# Substitutions in a minibinder against a Polyangium STAS/SEC14 domain-containing protein

The target was a STAS/SEC14 domain-containing protein from Polyangium, possibly a single domain of it.

Target sequence: MNRGPARYKHLSIMSPDSPPTVLRFGDHCVRFVAPDVAIAEFRNFTNTEDVVALTDVLRAAKKREGQLFTLVDLSGVTTVPQRVRMTGARIVPDYDALAFVGAGFGLRVITEMVMRATKALSPKLSFPYAFFDDHAAALAWLQTHRRAREATAEATGLR

Starting binder sequence: MKKNLTKEERAKEIIKLFRKAFSFVPEDKLDELEKDLKKILKEFADIISDEDILEDFYKAIEGD

Backbone model:
Amino acid sequence: MNRGPARYKHLSIMSPDSPPTVLRFGDHCVRFVAPDVAIAEFRNFTNTEDVVALTDVLRAAKKREGQLFTLVDLSGVTTVPQRVRMTGARIVPDYDALAFVGAGFGLRVITEMVMRATKALSPKLSFPYAFFDDHAAALAWLQTHRRAREATAEATGLR
Amino acid sequence: MKKNLTKEERAKEIIKLFRKAFSFVPEDKLDELEKDLKKILKEFADIISDEDILEDFYKAIEGD
């Protein structure tokens, strides 16, 4: 803020210096690499409230953008407590595609079973999901689905 | 018989742990998920031993 007069009040009404780069929820975080493409990094699961709050951000993005593509990074996760498995299965957003990264085989099995439990409890959810070793492979796969959706929208909109 | 866990015994232990870990799912749905789990474990059989899968599974649900 440089000065206070009325003309300088316009200088006082600054836009945020930059868009939020990382939103943090305990040790977890989420960032958007596009308005409809998120990267969520889960770490130490100590409670369900942080997972719910992060998921609410993803739901808001889906509602706002009409579509949502998400990479979930599990590379820092060792343990997923039962409370988190149960809560996660109940609150899964309606993704357009979901990529998991960095899960060891045991965690991949648990995550796969959480996704299948989600479908059993909420049959209307039917988005594709897949597991990858790194972010680049996951993002490329997500972009394939994003482009396919864009191509369908263009074809439907053509006259 | 129990000198070392056989492949069949390790698979049974994984399924036992799975059913406990997902006990919040209704039984009929849990039976379906168990069938899915068996299929997934077959898919992993060429990549990783059941012993390593069992160890990773224990770590993932540690503290239940």

Every structure here, and every gain, loss or unchanged result, was computed rather than measured.

## 1. L37V and E62S

With L37V and E62S, the mutant ranked far worse than the starting binder, which stayed as the template. Binder Leu37, in helix 2, had rested against target Met113, and valine still did. At binder position 62, glutamate and serine alike only grazed target Thr79. These contacts do not explain the drop, though the shorter, beta-branched valine may have supported the helix less well.

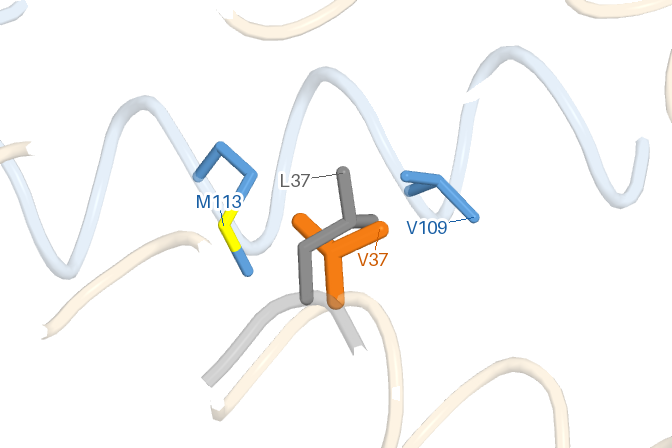
L37V beside target Val109 and Met113, with the old side chain in gray, the new one in orange and target residues in blue. Dashes in these pictures mark polar contacts in a single prediction; only those that persist from model to model count as bonds in the text.

## 2. F57Q and K59H

The predicted effect of F57Q with K59H was negative. In binder helix 4, Phe57 had covered target Val109 and Ile110, whereas glutamine reached only Val109. His59 lacked the backbone hydrogen bond that Lys59 had made to target Thr79, and binder Asp64 lost its hydrogen bond to target Gln82. A polar amide is probably a poor cover for aliphatic side chains, but either substitution could have been responsible.

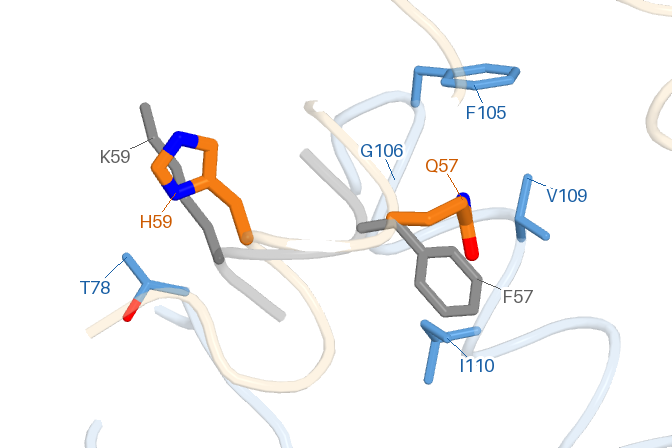
F57Q and K59H with target Thr78, Phe105, Gly106, Val109 and Ile110.

## 3. A21G

A21G alone ranked better and became the template. In binder helix 1, Ala21 had made a backbone hydrogen bond to target Arg85. Glycine kept it and added one to target Gln82, while binder Ile53 gained contact with target Phe105. Glycine usually costs helix stability, but losing the methyl group may have let the backbone settle closer to the target.

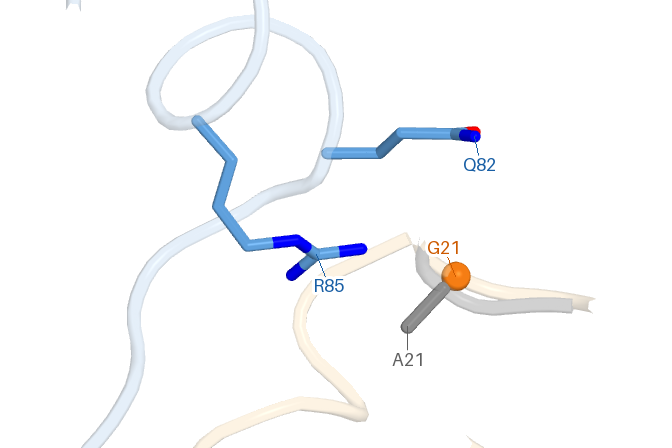
A21G next to target Gln82 and Arg85.

## 4. K59R and A60I

Adding K59R and A60I had a positive predicted effect, and both were carried forward. Binder Ile60 kept alanine's main-chain hydrogen bond with target Val80, and its larger side chain nestled among target Val80, Gly106, Leu107 and Ile110. Binder Arg59 bonded to the backbone of target Thr78, replacing the link to Thr79. Filling a nonpolar hollow beside helix 4 is a plausible reason for the gain, although neither substitution was tested alone.

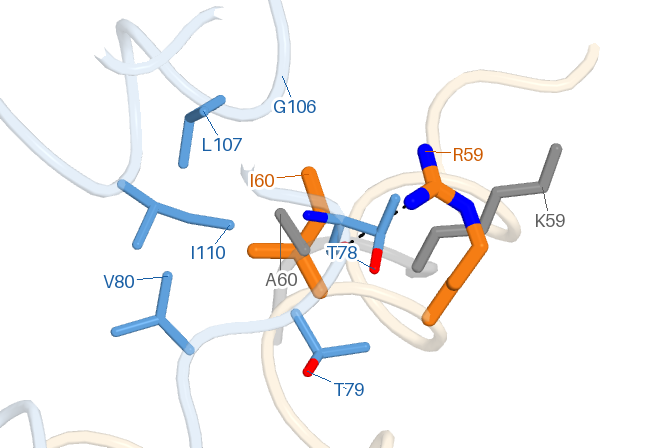
A60I and K59R among target Thr78, Thr79, Val80, Gly106, Leu107 and Ile110.

## 5. L33E and I40R

The mutant carrying L33E and I40R ranked far worse. In the template's helix 2, Leu33 had touched target Met113 and Ile40 had touched target Val109. The mutant could not be placed reliably on the target, so its contacts are unknown. Putting charges against nonpolar side chains may have been costly, since charged groups give up water reluctantly.

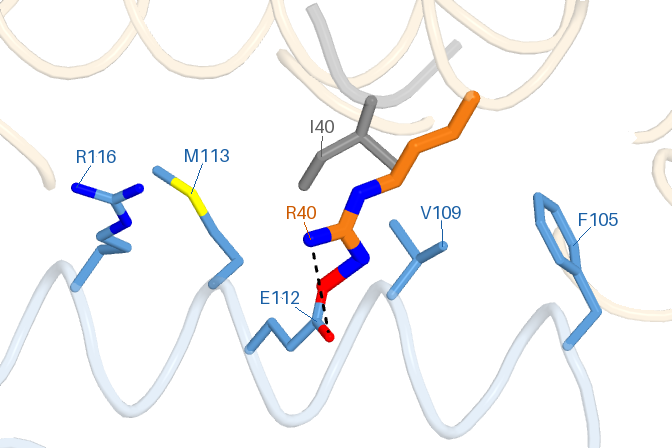
I40R with target Phe105, Val109, Glu112, Met113 and Arg116.

## 6. F24W and I53S

Together, F24W and I53S ranked worse than the template. In the binder loop after helix 1, Phe24 had lain against target Arg85, Met86, Ala117 and Leu121, and tryptophan extended that to Gln82 and Ala89. In helix 4, however, Ser53 lost isoleucine's contact with target Phe105. That loss may have outweighed the broader ring, but this pair could not separate the two effects.

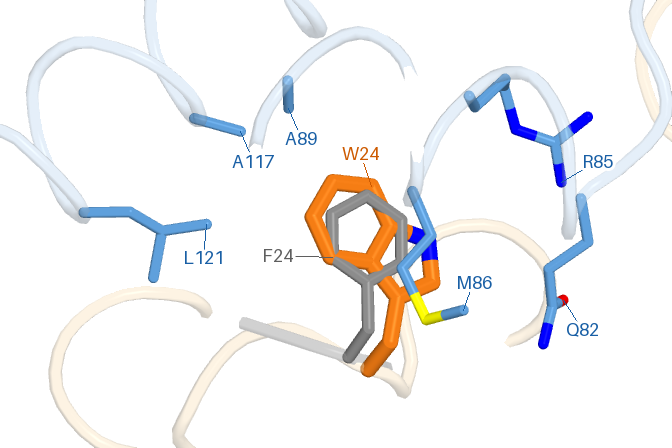
F24W with target Gln82, Arg85, Met86, Ala89, Ala117 and Leu121.

## 7. F22I and F44I

For F22I with F44I, the predicted effect was strongly negative. Binder Phe22, in helix 1, had spanned target Arg85, Met113 and Val114, while the binder's loop residue Phe44 had met target Phe105. No dependable arrangement of the complex emerged. Isoleucine is also hydrophobic, so the reach or flat shape of at least one ring probably mattered.

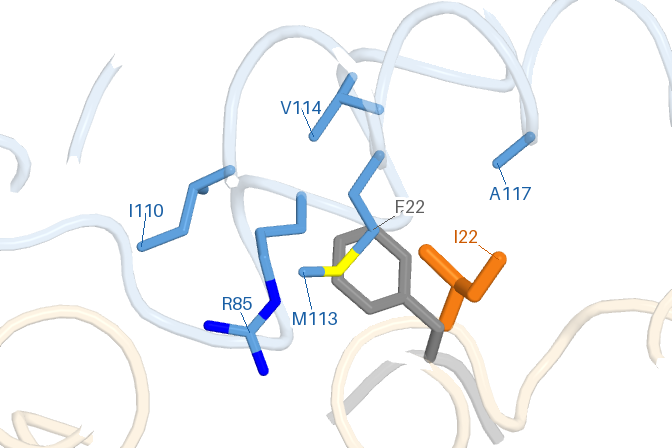
F22I with target Arg85, Ile110, Met113, Val114 and Ala117.

## 8. F24E and D36K

Combining F24E and D36K gave a mutant that ranked far worse. The binder adopted a different orientation, in which neither new residue held a lasting contact with the target. Gone were Phe24's contacts around target Met86 and Leu121, and the salt bridge from Asp36 in helix 2 to target Arg116. Lysine would be expected to repel that arginine, and glutamate offers little of a ring's nonpolar surface.

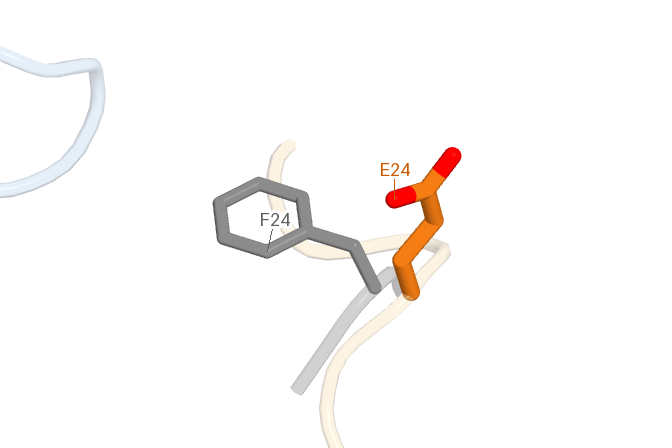
F24E, with the old binder laid onto the new pose and no target residue near enough to be drawn.

## 9. G21W and L33E

G21W plus L33E also ranked far worse. Where binder Gly21 had made a backbone hydrogen bond to target Arg85, tryptophan pressed against Arg85 and Met113, and the binder shifted. Binder Glu33 left target Met113 for Arg116, Lys119 and Ala120, forming a salt bridge with Arg116. The new contacts evidently did not compensate. Bulk at position 21 may have displaced the binder, though L33E had also been part of the large drop in mutant 5.

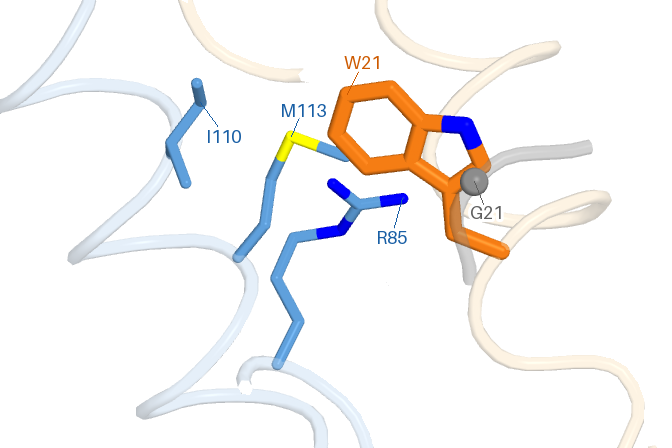
G21W beside target Arg85, Ile110 and Met113.

## 10. F24R and G63S

The substitutions F24R and G63S had a large negative predicted effect. The modelled placement was too uncertain to give new contacts. In the template, the loop residue Gly63 had only brushed target Thr79, whereas Phe24 had engaged target Arg85, Met86, Ala117 and Leu121. Arginine at 24 is therefore the likelier cause, since it would bring a positive charge to a largely nonpolar patch next to Arg85.

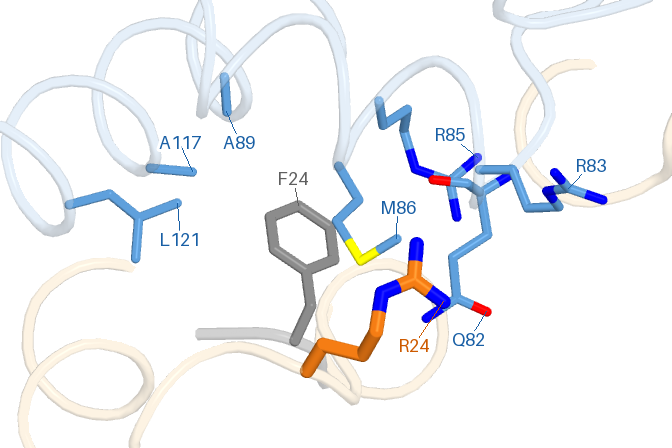
F24R laid onto the earlier design's pose, with target residues including Arg85, Met86, Ala117 and Leu121.

## 11. F24W and I48L

Paired with I48L, F24W ranked better, and this mutant became the template. Binder Trp24 kept target Arg85, Met86 and Leu121, gave up Ala117, and added Gln82 and Ala89. Nearby, binder Pro26 reached target Leu121 and binder Phe22 reached target Ile110. In helix 3, Leu48 lost isoleucine's steady contact with target Phe105. The broad indole thus seems the likelier source of the gain, which would point to I53S as the liability in mutant 6.

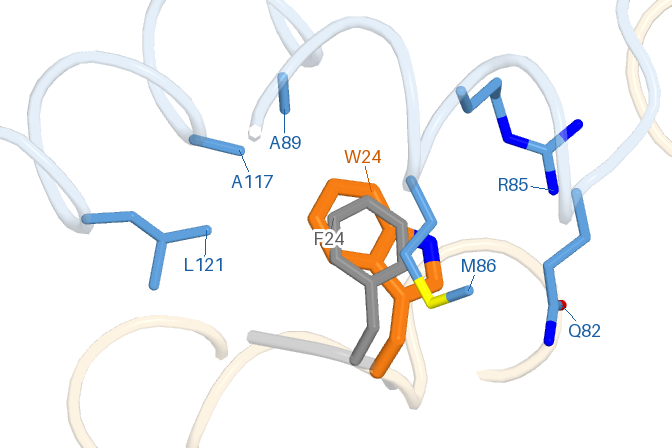
F24W among target Gln82, Arg85, Met86, Ala89, Ala117 and Leu121.

## 12. I47V and F57V

With I47V and F57V, the design ranked far worse. Binder Val47, in helix 3, still met target Phe105 as isoleucine had. Binder Phe57, by contrast, had stretched across target Phe105, Gly106, Val109 and Ile110, and valine only skimmed Gly106 and Ile110. A glycine leaves a shallow gap on a helix surface, which a ring can probably fill much better than valine.

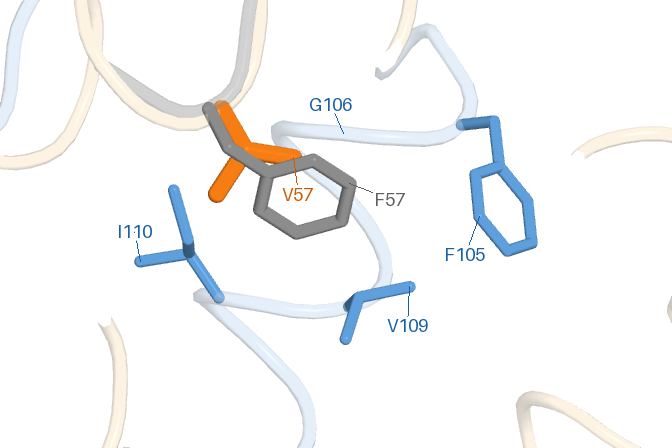
F57V facing target Phe105, Gly106, Val109 and Ile110.

## 13. G21A and W24D

The predicted effect of G21A with W24D was strongly negative. Binder Asp24 formed a salt bridge with target Arg90 but lost all of tryptophan's packing, including that with target Met86, Ala89 and Leu121. The backbone hydrogen bond from binder position 21 moved from target Arg85 to Gln82. Undoing A21G may have contributed, but every mutant with a charge at 24 had fared badly, suggesting a need for nonpolar surface there.

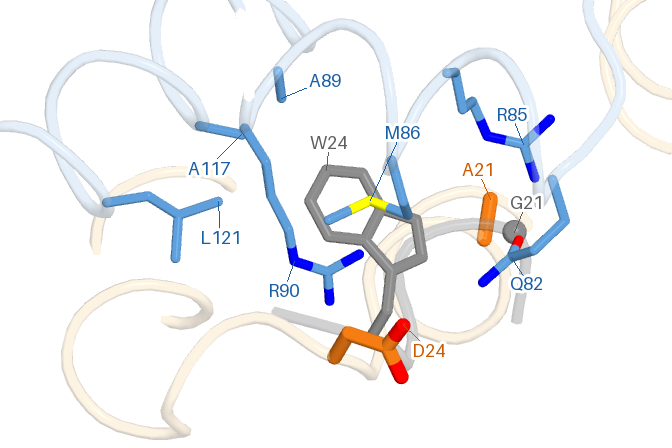
W24D and G21A with target residues including Gln82, Arg85, Met86, Arg90 and Leu121.

## 14. D36W and I40H

Introducing D36W and I40H made the design rank worse. In binder helix 2, Trp36 lay across target Glu112, Met113 and Arg116, but could not make aspartate's salt bridge with Arg116. Binder position 40 was only marginally in contact, before and after. The charge pair may have been worth more than the added bulk, or histidine may have suited the binder's own fold less well.

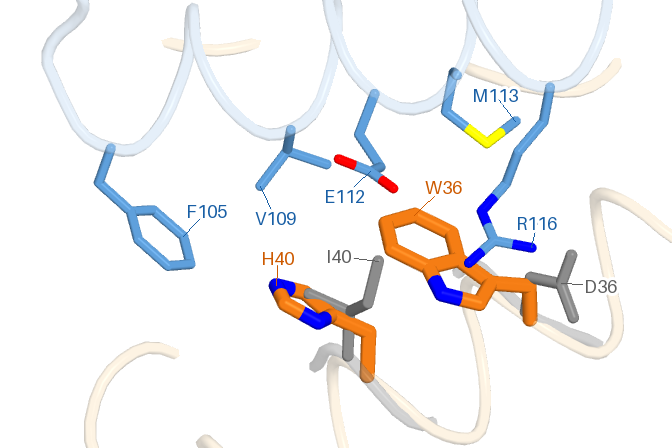
D36W and I40H with target Phe105, Val109, Glu112, Met113 and Arg116.

## 15. I47V

On its own, I47V ranked about the same as the template and was not adopted. Valine preserved the contact between binder helix 3 and target Phe105, so isoleucine's extra carbon seemed dispensable. This also clarified mutant 12, whose large drop most likely came from F57V.

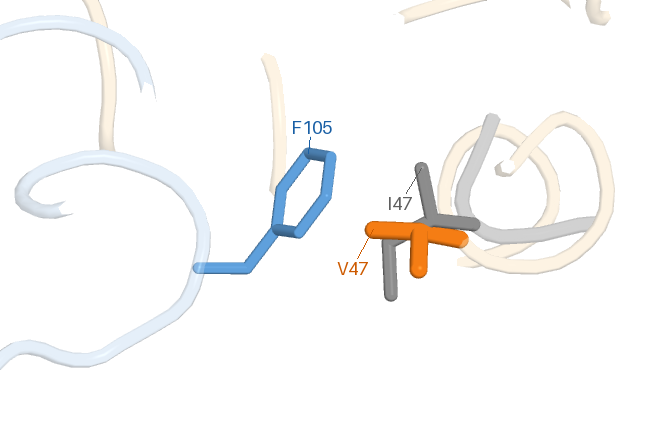
I47V next to target Phe105.

## 16. F22V

The single substitution F22V ranked far worse. Binder Phe22 had bridged target Arg85 on one helix and Ile110, Met113 and Val114 on another, and with valine no trustworthy binding arrangement was predicted. Here the loss belonged to position 22 alone. Together with mutant 7, it suggested that shorter, beta-branched side chains could not span this site.

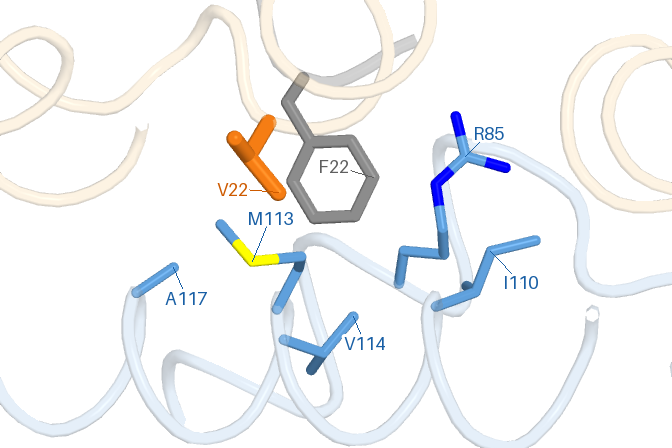
F22V with target Arg85, Ile110, Met113, Val114 and Ala117.

## 17. V25L and F57H

V25L and F57H together had a strongly negative predicted effect. In the binder loop, Leu25 firmed up valine's faint contact with target Ala117. Binder His57 kept target Phe105 and Gly106 but lost Val109 and Ile110. The smaller, more polar ring probably suited those aliphatic residues poorly. The loop may have been disturbed too, as binder Trp24 lost target Ala89 and binder Pro26 lost target Leu121.

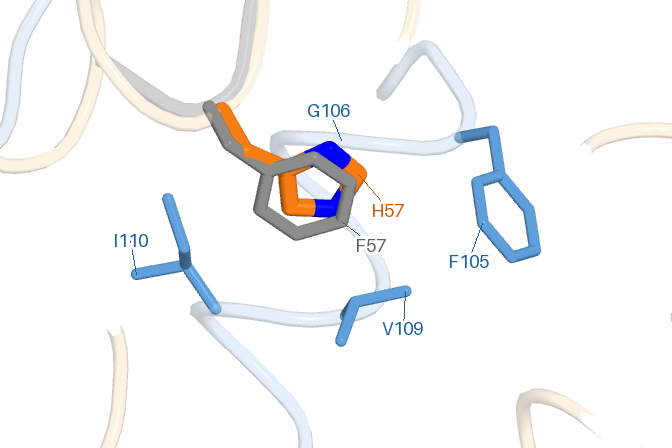
F57H beside target Phe105, Gly106, Val109 and Ile110.

## 18. L33F and I60R

The mutant with L33F and I60R ranked far worse. Binder Phe33 added target Met113 to leucine's contacts with Arg116 and Ala117. Binder Arg60 lost target Gly106, but kept Leu107, Ile110 and the main-chain bond to Val80, and gained hydrogen bonds to the backbone of Val77 and Thr78. The contacts do not readily explain so large a drop. Burying a charge at 60 is one possible cause, and crowding at 33 is another.

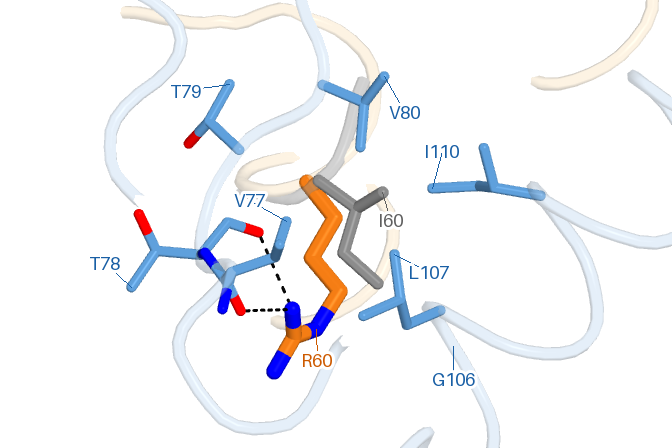
I60R with target residues including Val77, Thr78, Val80, Leu107 and Ile110.

## 19. F18I and L33I

The predicted effect of F18I with L33I was neutral, so the template was retained. In binder helix 1, Ile18 kept target Met113 and added Ile110, while binder Ile33 kept target Arg116 and Ala117 and added Met113. Binder Phe22 lost target Ile110, and binder Trp24 and Pro26 lost target Leu121. The same losses had occurred in mutant 18, so they were probably not enough to explain that drop.

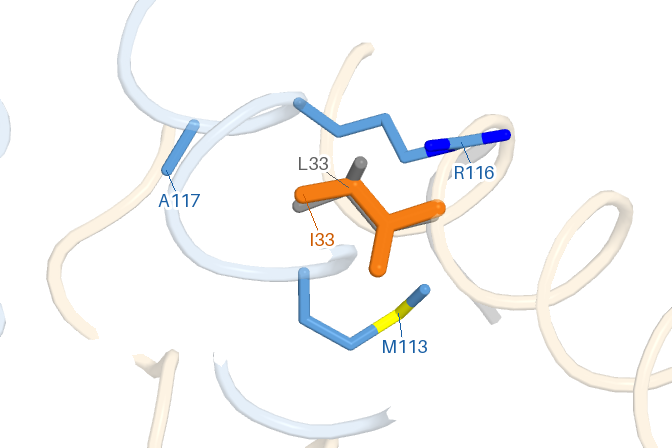
L33I beside target Met113, Arg116 and Ala117.

## The best design and what the predictions favored

Mutant 11 was the best design overall. It carried A21G, F24W, I48L, K59R and A60I, ranked far better than the starting binder, and had a confidently predicted interface.

Final binder sequence: MKKNLTKEERAKEIIKLFRKGFSWVPEDKLDELEKDLKKILKEFADILSDEDILEDFYRIIEGD

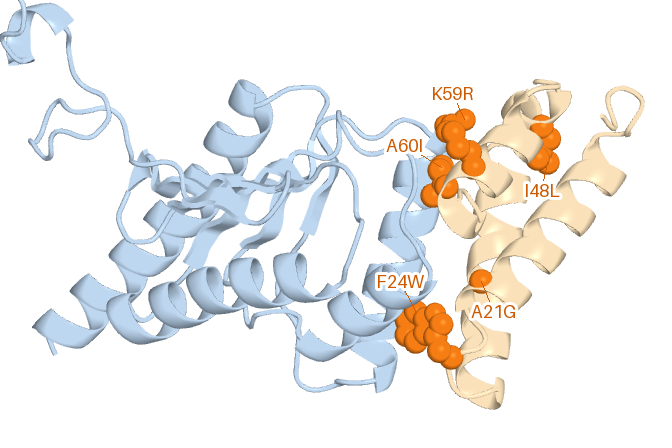
The whole final complex, with the target in pale blue, the binder in pale orange and side chains that differ from the start as orange spheres.

The predictions favored large hydrophobic side chains along the target helix running from Phe105 to Leu121 and the neighboring helix bearing Arg85. The clearest cases were binder Phe22, between target Arg85 and Met113, and binder Phe57, over target Gly106, Val109 and Ile110. Binder position 24 did best with tryptophan, near target Met86 and Ala89, and position 60 with isoleucine, near target Leu107, although each arrived with a second substitution.

Around this core, the favored binder had glycine at 21, backbone hydrogen bonds to target Thr79, Val80 and Arg85, and aspartate at 36 paired with target Arg116. Hydrophobic swaps were tolerated as valine at 47 and as isoleucine at 18 and 33 together.

The predictions argued against smaller side chains at binder positions 22 and 57, and against polar ones at 57. With less certainty, because the substitutions came in pairs, they also disfavored bulk at 21, valine at 37, serine at 53, and charges at 24, 33, 40 or 60. Mutants that replaced a hydrophobic interface residue with a charged one ranked far worse even when they gained a salt bridge or hydrogen bonds.